# Mutating a nanobody against a HicA family toxin

The target was a bacterial addiction module toxin of the HicA family, with this sequence: MKLPRDVSGRDLVKALCRDWGYRQVHQVGSHIILQTDTPQSHRISIPDHSRLRLGTFSAILRAVAQAKRVSKDDLLRSL

The starting binder was a nanobody (VHH) of 124 residues: QLQLVESGGGLVQAGGSLRLSCTASGRVLMLGWFRQGPGKEREFVASILWSSDRTYYADSVKGRFTISRDNAKNTLYLQMNSLKSEDTAVYYCAKAREYLDELGARYPENYVVWGKGTRVTVSS

Modelled complex:
């Protein structure tokens, strides 16, 4: 599945908190820090940019997919 | 404000088949079927991750029941084959708070919106 090129950091934060059991626990500069406790504790940093660079977006998706034991495509379909 | 509406329950003879439906009034990521027999606690039947074909089933229904979805109708289905008297229950559609893995999907406490249920009676 092709990565969309117009996803903002806040769009991604919203989707992860809405559907994937993350909550915002902190912000460090332009980065929003999300935490989930299920299935295991995992923390991830998301740049608060109006348009995520594709490499950054792909890396975030990979990390979340690994932590939640799902595919990147599962995450993309929820956006 | 999300609503879940079940339908398709009824009386069926043992060995028969029935298909339950659950229509959601809004966006969902993960839905499940639970059932409650007379004098029993609600028990997990099956769940599905809406964005994919990831499904989980209770051992008691594996091979007999199939959970599925129709994205265009925003509707969840439960196809129940080879029905037994032990399948007699009120069947509930439920929306998970968030994505649940196989263990998490089994617990009613992880579901935040429930339908009113549809009654299934299996006669011998």
């Amino acid at each position: 599945m092709k990565l969309p090129r117009d996803v903002s950091g806040r769009d991604l934060v919203k989707a992860l908190c809405r559907d994937w059991g993350y909550r915002q626990v902190h912000q460090v500069g332009s980065h929003i820090i999300l935490q989930t406790d299920t299935p295991q504790s995992h923390r991830i940093s998301i740049p608060d940019h109006s348009r995520l660079r594709l490499g950054t977006f792909s890396a975030i998706l990979r990390a979340v997919a690994q932590a939640k034991r799902v595919s990147k495509d599962d995450l993309l379909r929820s956006l | 404000q999300l609503q879940l509406v079940e339908s398709g329950g009824g009386l069926v003879q043992a060995g028969g088949s029935l298909r339950l439906s659950c229509t959601a009034s809004g966006r969902v990521l993960m839905l499940g079927w639970f059932r409650q027999g007379p004098g029993k606690e609600r028990e997990f039947v099956a769940s599905i991750l809406w964005s994919s074909d990831r499904t989980y089933y209770a051992d008691s229904v594996k091979g007999r029941f199939t959970i599925s979805r129709d994205n265009a109708k925003n509707t969840l289905y439960l196809q129940m084959n080879s029905l037994k008297s032990e399948d007699t229950a009120v069947y509930y559609c439920a929306k998970a708070r968030e994505y649940l893995d196989e263990l998490g999907a089994r617990y009613p406490e992880n579901y935040v919106v429930w339908g009113k249920g549809t009654r299934v009676t299996v006669s011998s």

The site on the target combined helical residues (Arg18, Asp19, Lys68, Asp74, Arg77 and Ser78) with loop residues (Trp20, Gly21, Thr38, Pro39, Arg69, Val70 and Ser71). Numbering runs sequentially along each chain, without an antibody numbering scheme. All structures and binding outcomes here were computer predictions, not measurements.

Each design introduced mutations into the best nanobody so far, called the parent sequence. The first parent was the starting binder, which the model could not place on the target with confidence.

1. The first design carried Tyr99→Met, at a position whose contacts were unknown in the starting binder. Predicted binding to the target was reduced, and the mutation was dropped. The mutant also lacked a reliable placement, so no contacts could explain the decline.

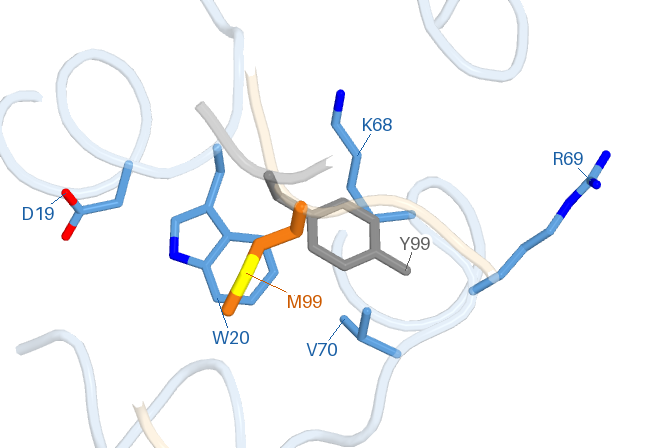
Tyr99→Met near target Asp19, Trp20, Lys68 and Val70, with the old side chain in gray, the new one in orange and target residues in blue. Throughout, dashed lines are the polar contacts of just the one model drawn; the description keeps to bonds found in a majority of the models.

2. Leu49→Gly removed a hydrophobic side chain, again with no known target partners. Our model estimated that this diminished binding, and Leu49 stayed. Glycine leaves empty space and loosens a backbone, but without a dependable complex the cause remained open.

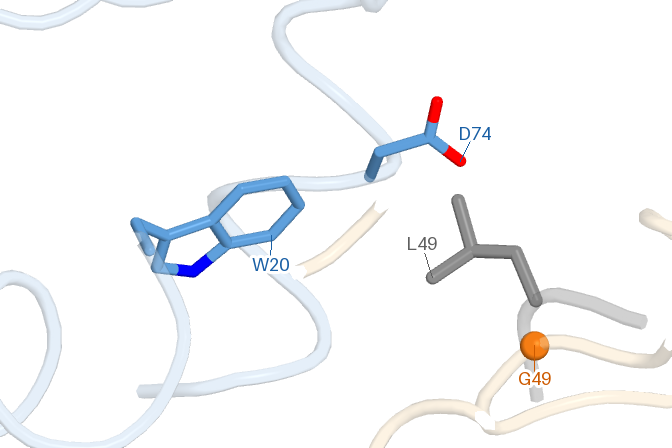
Leu49→Gly beside target Trp20 and Asp74.

3. Asp101→Leu exchanged an acid of unknown contacts for a hydrophobic residue. The mutant was expected to bind less avidly than the parent sequence and was set aside. Its position on the target was as uncertain as before, leaving no structural explanation.

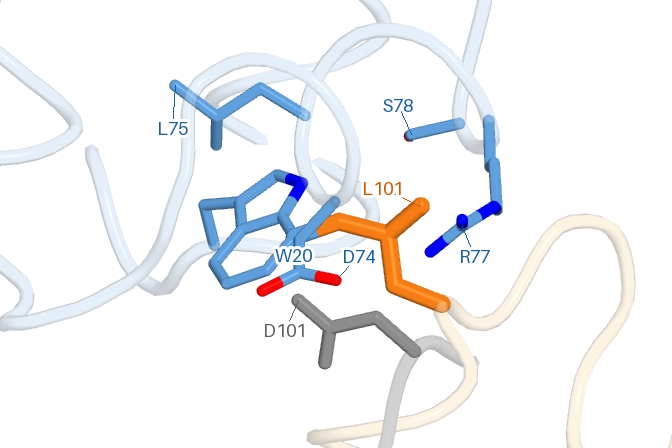
Asp101→Leu near target Trp20, Asp74, Arg77 and Ser78, with the old binder laid onto the new pose.

4. Arg27→His and Leu29→Phe were made together, neither old residue having assignable contacts. Predicted binding improved, and this design became the parent sequence. The nanobody now took up a defined position. His27 hydrogen-bonded to target Arg18 and Asp19 and rested against that arginine, while Phe29 lay against target Asp19, Trp20 and Ser78. Histidine can donate and accept hydrogen bonds while uncharged, which may suit a neighboring arginine better than a second arginine would. This design alone could not divide the credit between the mutations.

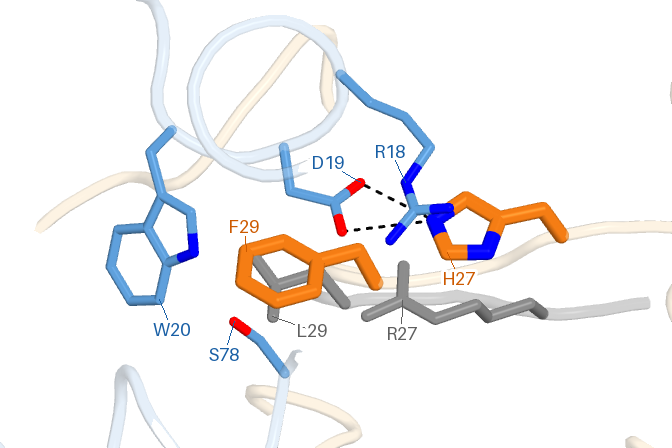
Arg27→His and Leu29→Phe with target Arg18, Asp19, Trp20 and Ser78.

5. Ser52→Glu was paired with Glu98→Leu. Ser52 had hydrogen-bonded to target Asp74, and Glu98 had rested on target Gly21. Our model estimated that the pair greatly diminished binding, so neither was kept. The complex could no longer be modelled reliably. Repulsion between Glu52 and target Asp74 was a plausible cause, though losing the polar side chain at binder position 98 may also have mattered.

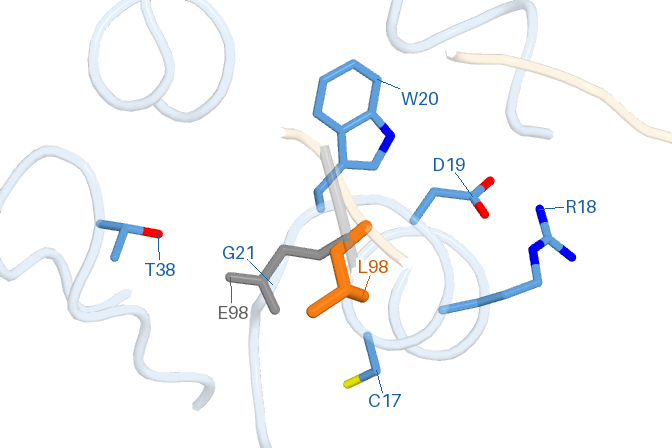
Glu98→Leu near target Asp19, Trp20, Gly21 and Thr38.

6. Phe29→Val and Ser52→Lys replaced the ring lying against target Asp19, Trp20 and Ser78 and the serine bonded to target Asp74. The mutant was expected to bind less avidly than the parent sequence and was discarded. No clear binding arrangement emerged. Valine may have been too short to reach the tryptophan, or lysine too long to engage the aspartate despite its complementary charge.

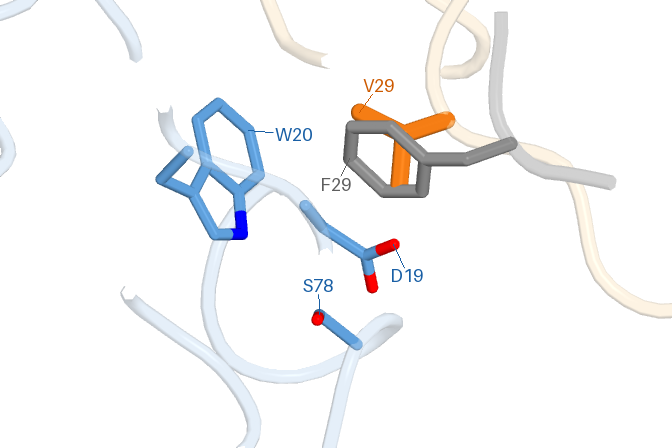
Phe29→Val beside target Asp19, Trp20 and Ser78.

7. Phe29→Arg came with Glu98→Gln, altering the residues that met target Trp20 and Gly21, respectively. Predicted binding fell sharply, and the parent sequence stood. The new contacts could not be determined. Arginine would have put a charge where a nonpolar ring had fitted, a possible cost that could not be separated from the effect of the glutamine.

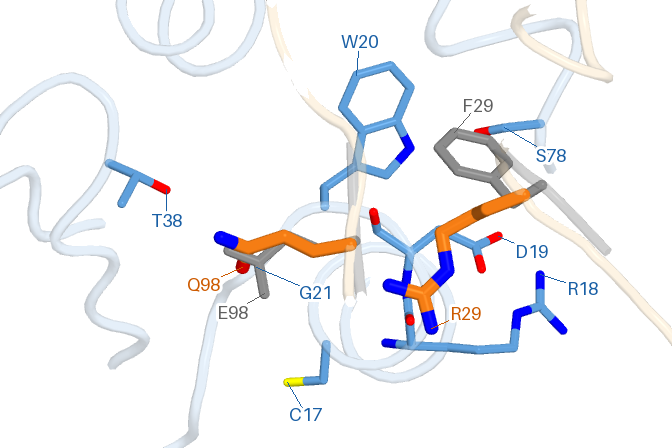
Phe29→Arg and Glu98→Gln laid onto the earlier pose, near target Asp19, Trp20, Gly21 and Ser78.

8. Phe29→Leu restored the original residue facing target Asp19, Trp20 and Ser78, while Leu103→Ala trimmed a side chain with no consistent target contact. Our model estimated that binding hardly changed, and the parent sequence was retained. Leu29 still met target Asp19 and Trp20 but not Ser78, Ala103 found no regular partner, and His27 gained packing against target Asp19. An aromatic ring at binder position 29 thus appeared dispensable. This pointed to His27 as the main contributor in design 4, although the accompanying alanine made the comparison imperfect.

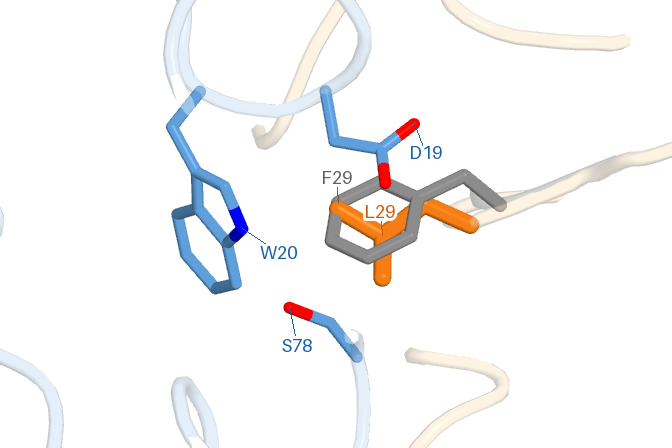
Phe29→Leu with target Asp19, Trp20 and Ser78.

9. His27→Tyr changed only the residue that hydrogen-bonded to target Arg18 and Asp19. The mutant was expected to bind far less avidly than the parent sequence, so His27 stayed. The model no longer settled on a placement. Tyrosine is longer and lacks histidine's ring nitrogens, so it probably could not reproduce those bonds in the same space.

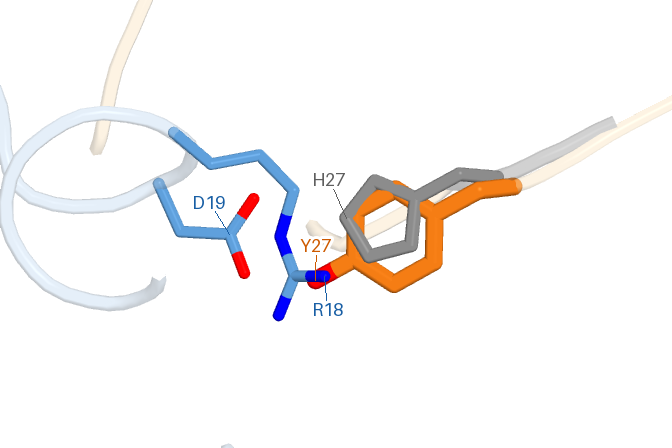
His27→Tyr laid onto the earlier pose, beside target Arg18 and Asp19.

10. Tyr99→Arg replaced a ring that lay against target Trp20 and Val70, in a residue whose backbone hydrogen-bonded to the backbone of target Asp19. Predicted binding was greatly reduced, and the mutation was rejected. No trustworthy complex remained. Arginine could in principle make the same backbone bond, so the likelier loss was the ring's fit against the two hydrophobic side chains.

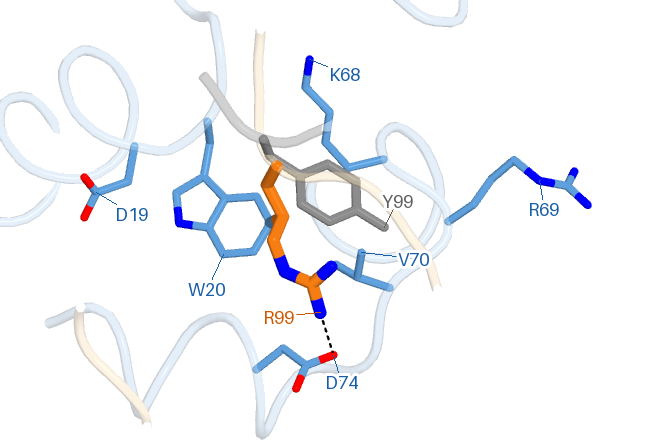
Tyr99→Arg near target Asp19, Trp20, Lys68 and Val70.

11. Leu49→Gly was tried again, now with Glu98→Asp. Leu49 had only grazed target Asp74, and Glu98 had contacted target Gly21. Our model estimated a large loss of binding, and both mutations were dropped. The nanobody's position became uncertain. Leu49→Gly had also been unfavorable alone, hinting that leucine supported the binder's own shape, but the shorter acid could have added to the loss.

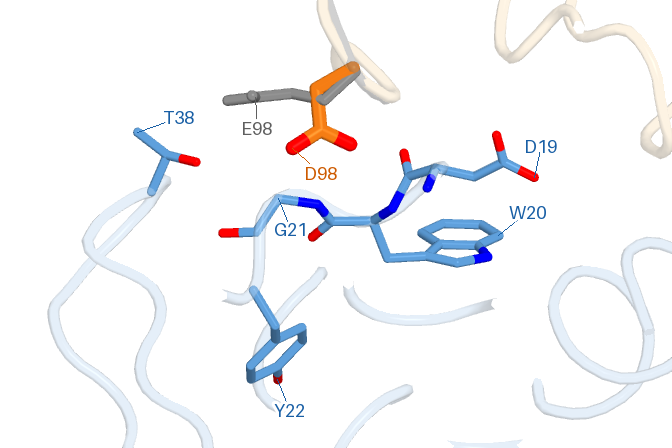
Glu98→Asp laid onto the earlier pose, near target Asp19, Trp20, Gly21 and Thr38.

12. Ser52→His put a larger polar residue in place of the serine bonded to target Asp74. The mutant was expected to bind about as well as the parent sequence, which was kept. His52 hydrogen-bonded to both the side chain and backbone of target Asp74 and leaned against that residue and target Arg77. Meanwhile, binder Ser51 lost its contact with target Ser78, so the gains and the loss may have cancelled.

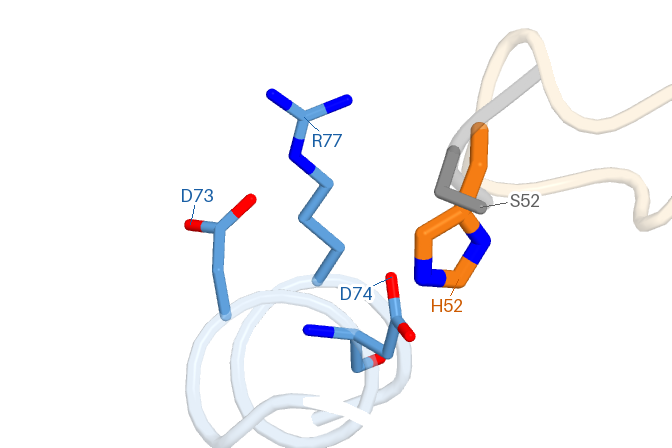
Ser52→His beside target Asp73, Asp74 and Arg77.

13. Tyr99→Lys substituted a flexible, charged chain for the ring against target Trp20 and Val70. Predicted binding dropped steeply, and Tyr99 was retained. The mutant could not be positioned with confidence. As with arginine, a charged chain seemed a poor substitute for a broad ring on this hydrophobic patch.

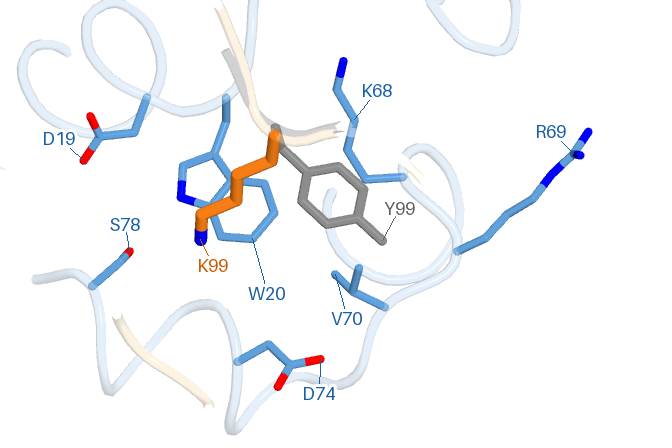
Tyr99→Lys laid onto the earlier pose, near target Asp19, Trp20, Lys68 and Val70.

14. Phe29→His and Tyr99→His changed both rings that contacted target Trp20. Our model estimated that binding was greatly diminished, and neither mutation was carried forward. There were no reliable new contacts to inspect. Smaller, more polar rings probably covered the tryptophan less well, though either mutation could have caused most of the loss.

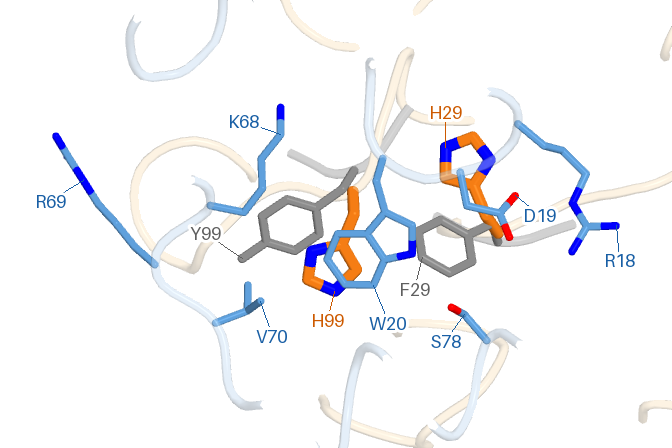
Tyr99→His and Phe29→His with target Asp19, Trp20, Val70 and Ser78.

15. Phe29→Ser was combined with Arg97→Tyr. Phe29 had met target Asp19, Trp20 and Ser78, whereas Arg97 had just brushed target Arg18. The mutant was expected to bind much less avidly than the parent sequence and was discarded. Its placement was unresolved. Serine lacks the nonpolar bulk shared by phenylalanine and leucine, which could explain the result, but the new tyrosine was never tested alone.

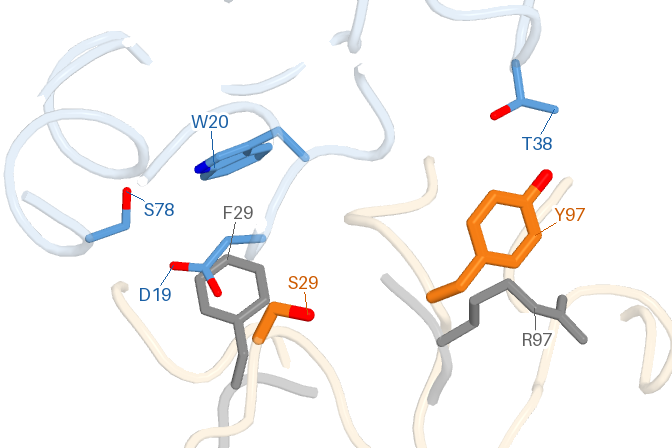
Phe29→Ser and Arg97→Tyr near target Asp19, Trp20, Thr38 and Ser78.

16. Gly104→Arg added a long side chain where glycine had made no lasting target contact. Predicted binding improved, and this design became the parent sequence. Arg104 reached target Thr38. Elsewhere, binder Arg54 gained contact with target Val70, and binder Tyr99 with target Lys68. No salt bridge appeared for the new arginine, so the benefit probably came from its reach, which widened the interface, and perhaps from a closer seating of the nanobody.

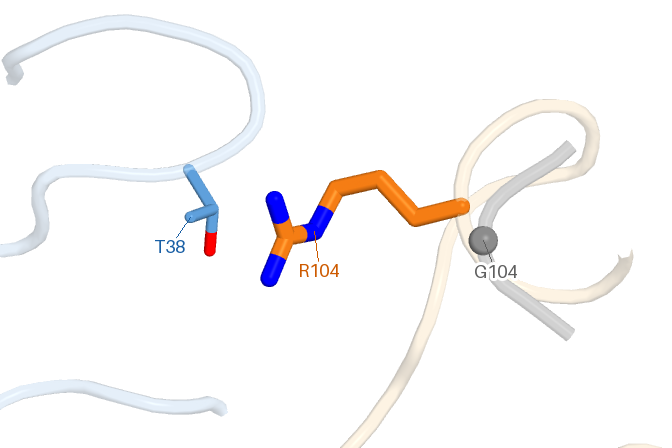
Gly104→Arg beside target Thr38.

17. Ser51→Thr accompanied Tyr99→Asp. Ser51 had sat against target Arg77 and Ser78, while Tyr99 had met target Trp20, Lys68 and Val70 and bonded to the backbone of target Asp19. Our model estimated a severe decline in binding, and the parent sequence stood. No dependable complex was obtained. A small acid on the hydrophobic patch was the likelier culprit, given the earlier Tyr99 mutants, although threonine's extra methyl group might also have crowded the target helix.

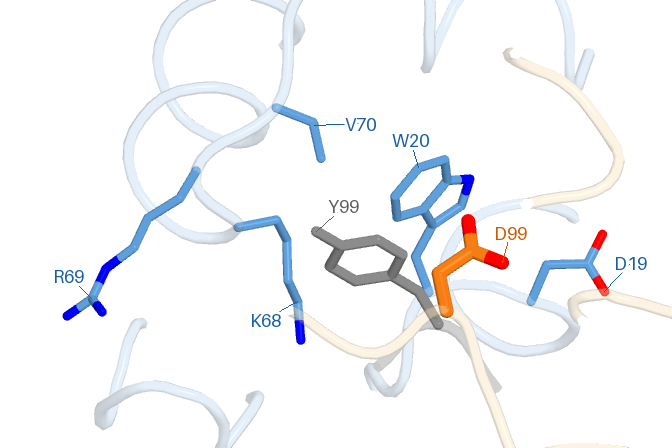
Tyr99→Asp laid onto the earlier pose, near target Asp19, Trp20, Lys68 and Val70.

18. Tyr99→Phe removed the hydroxyl from the ring against target Trp20, Lys68 and Val70, and Asp101→Gln neutralized a residue in faint contact with target Pro39. The mutant was expected to bind far less avidly than the parent sequence and was rejected. The model could not place it securely, and the parent's contacts did not readily explain so large a loss. Either the hydroxyl or the aspartate may have mattered, since replacing Asp101 had also been unfavorable in design 3.

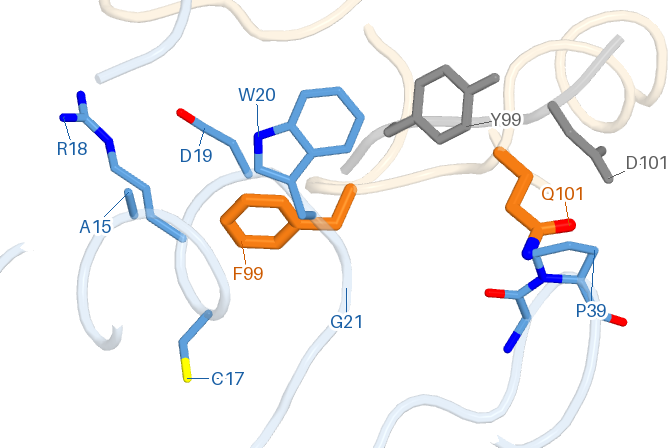
Tyr99→Phe and Asp101→Gln near target Asp19, Trp20, Thr38 and Pro39.

19. Leu31→Met was made with Glu98→His. Leu31 had no regular target partner, and Glu98 had rested on target Gly21. Predicted binding improved, and both mutations were kept. His98 contacted target Asp19 as well as Gly21, while Met31 still made no consistent contact. Replacing an acid near target Asp19 may have eased repulsion and added packing, although an indirect contribution from methionine could not be excluded.

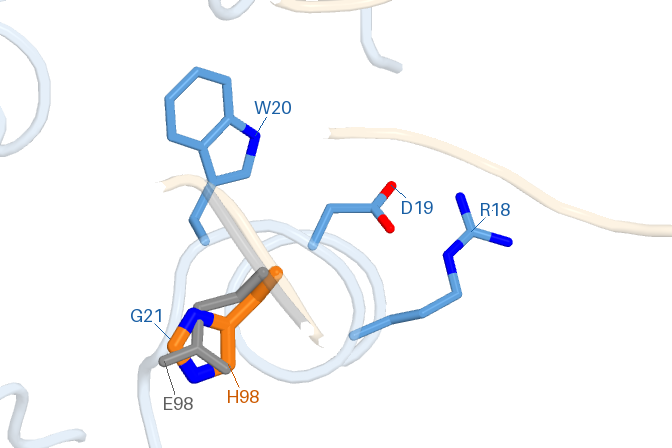
Glu98→His beside target Arg18, Asp19, Trp20 and Gly21.

Design 19 was the best overall, with this sequence: QLQLVESGGGLVQAGGSLRLSCTASGHVFMMGWFRQGPGKEREFVASILWSSDRTYYADSVKGRFTISRDNAKNTLYLQMNSLKSEDTAVYYCAKARHYLDELRARYPENYVVWGKGTRVTVSS

It carried Arg27→His, Leu29→Phe, Leu31→Met, Glu98→His and Gly104→Arg. Its predicted binding was far better than that of the starting nanobody, and its interface was modelled with moderate confidence.

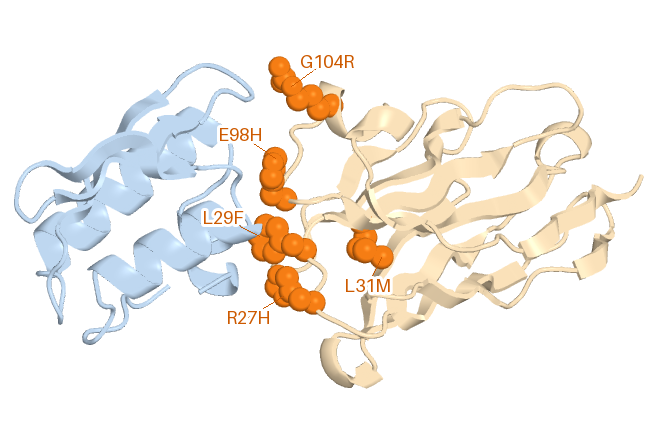
The whole final complex, with the target in pale blue, the binder in pale orange and side chains that differ from the start as orange spheres.

The predictions favored a binder built around target Arg18, Asp19 and Trp20. At binder position 27 they preferred histidine, which in the final complex lay against the arginine and hydrogen-bonded to the aspartate. Position 29 suited a sizeable hydrophobic residue, phenylalanine or leucine, against the tryptophan. Position 99 favored tyrosine, which covered target Trp20, Lys68 and Val70 and hydrogen-bonded to the backbones of target Asp19 and Lys68. Every design that replaced it was predicted to bind less well.

Around this core, the predictions favored serine or histidine at binder position 52 to bond with target Asp74, and arginine at 104 to reach target Thr38 and Pro39. Histidine at 98 was favored in combination with Met31. Further support in the final model came from binder Leu49 against target Trp20 and Asp74, binder Ser51 against target Arg77 and Ser78, binder Asp101 against target Pro39, and a salt bridge from binder Arg54 to target Asp74.

The clearest binder changes to avoid, each predicted to weaken binding on its own, were tyrosine at 27 and a positive charge at 99. Glycine at 49, methionine at 99 and leucine at 101 were also disfavored in the starting binder. On the weaker evidence of paired mutations, the predictions argued against small or polar residues at 29 and long, charged ones at 52.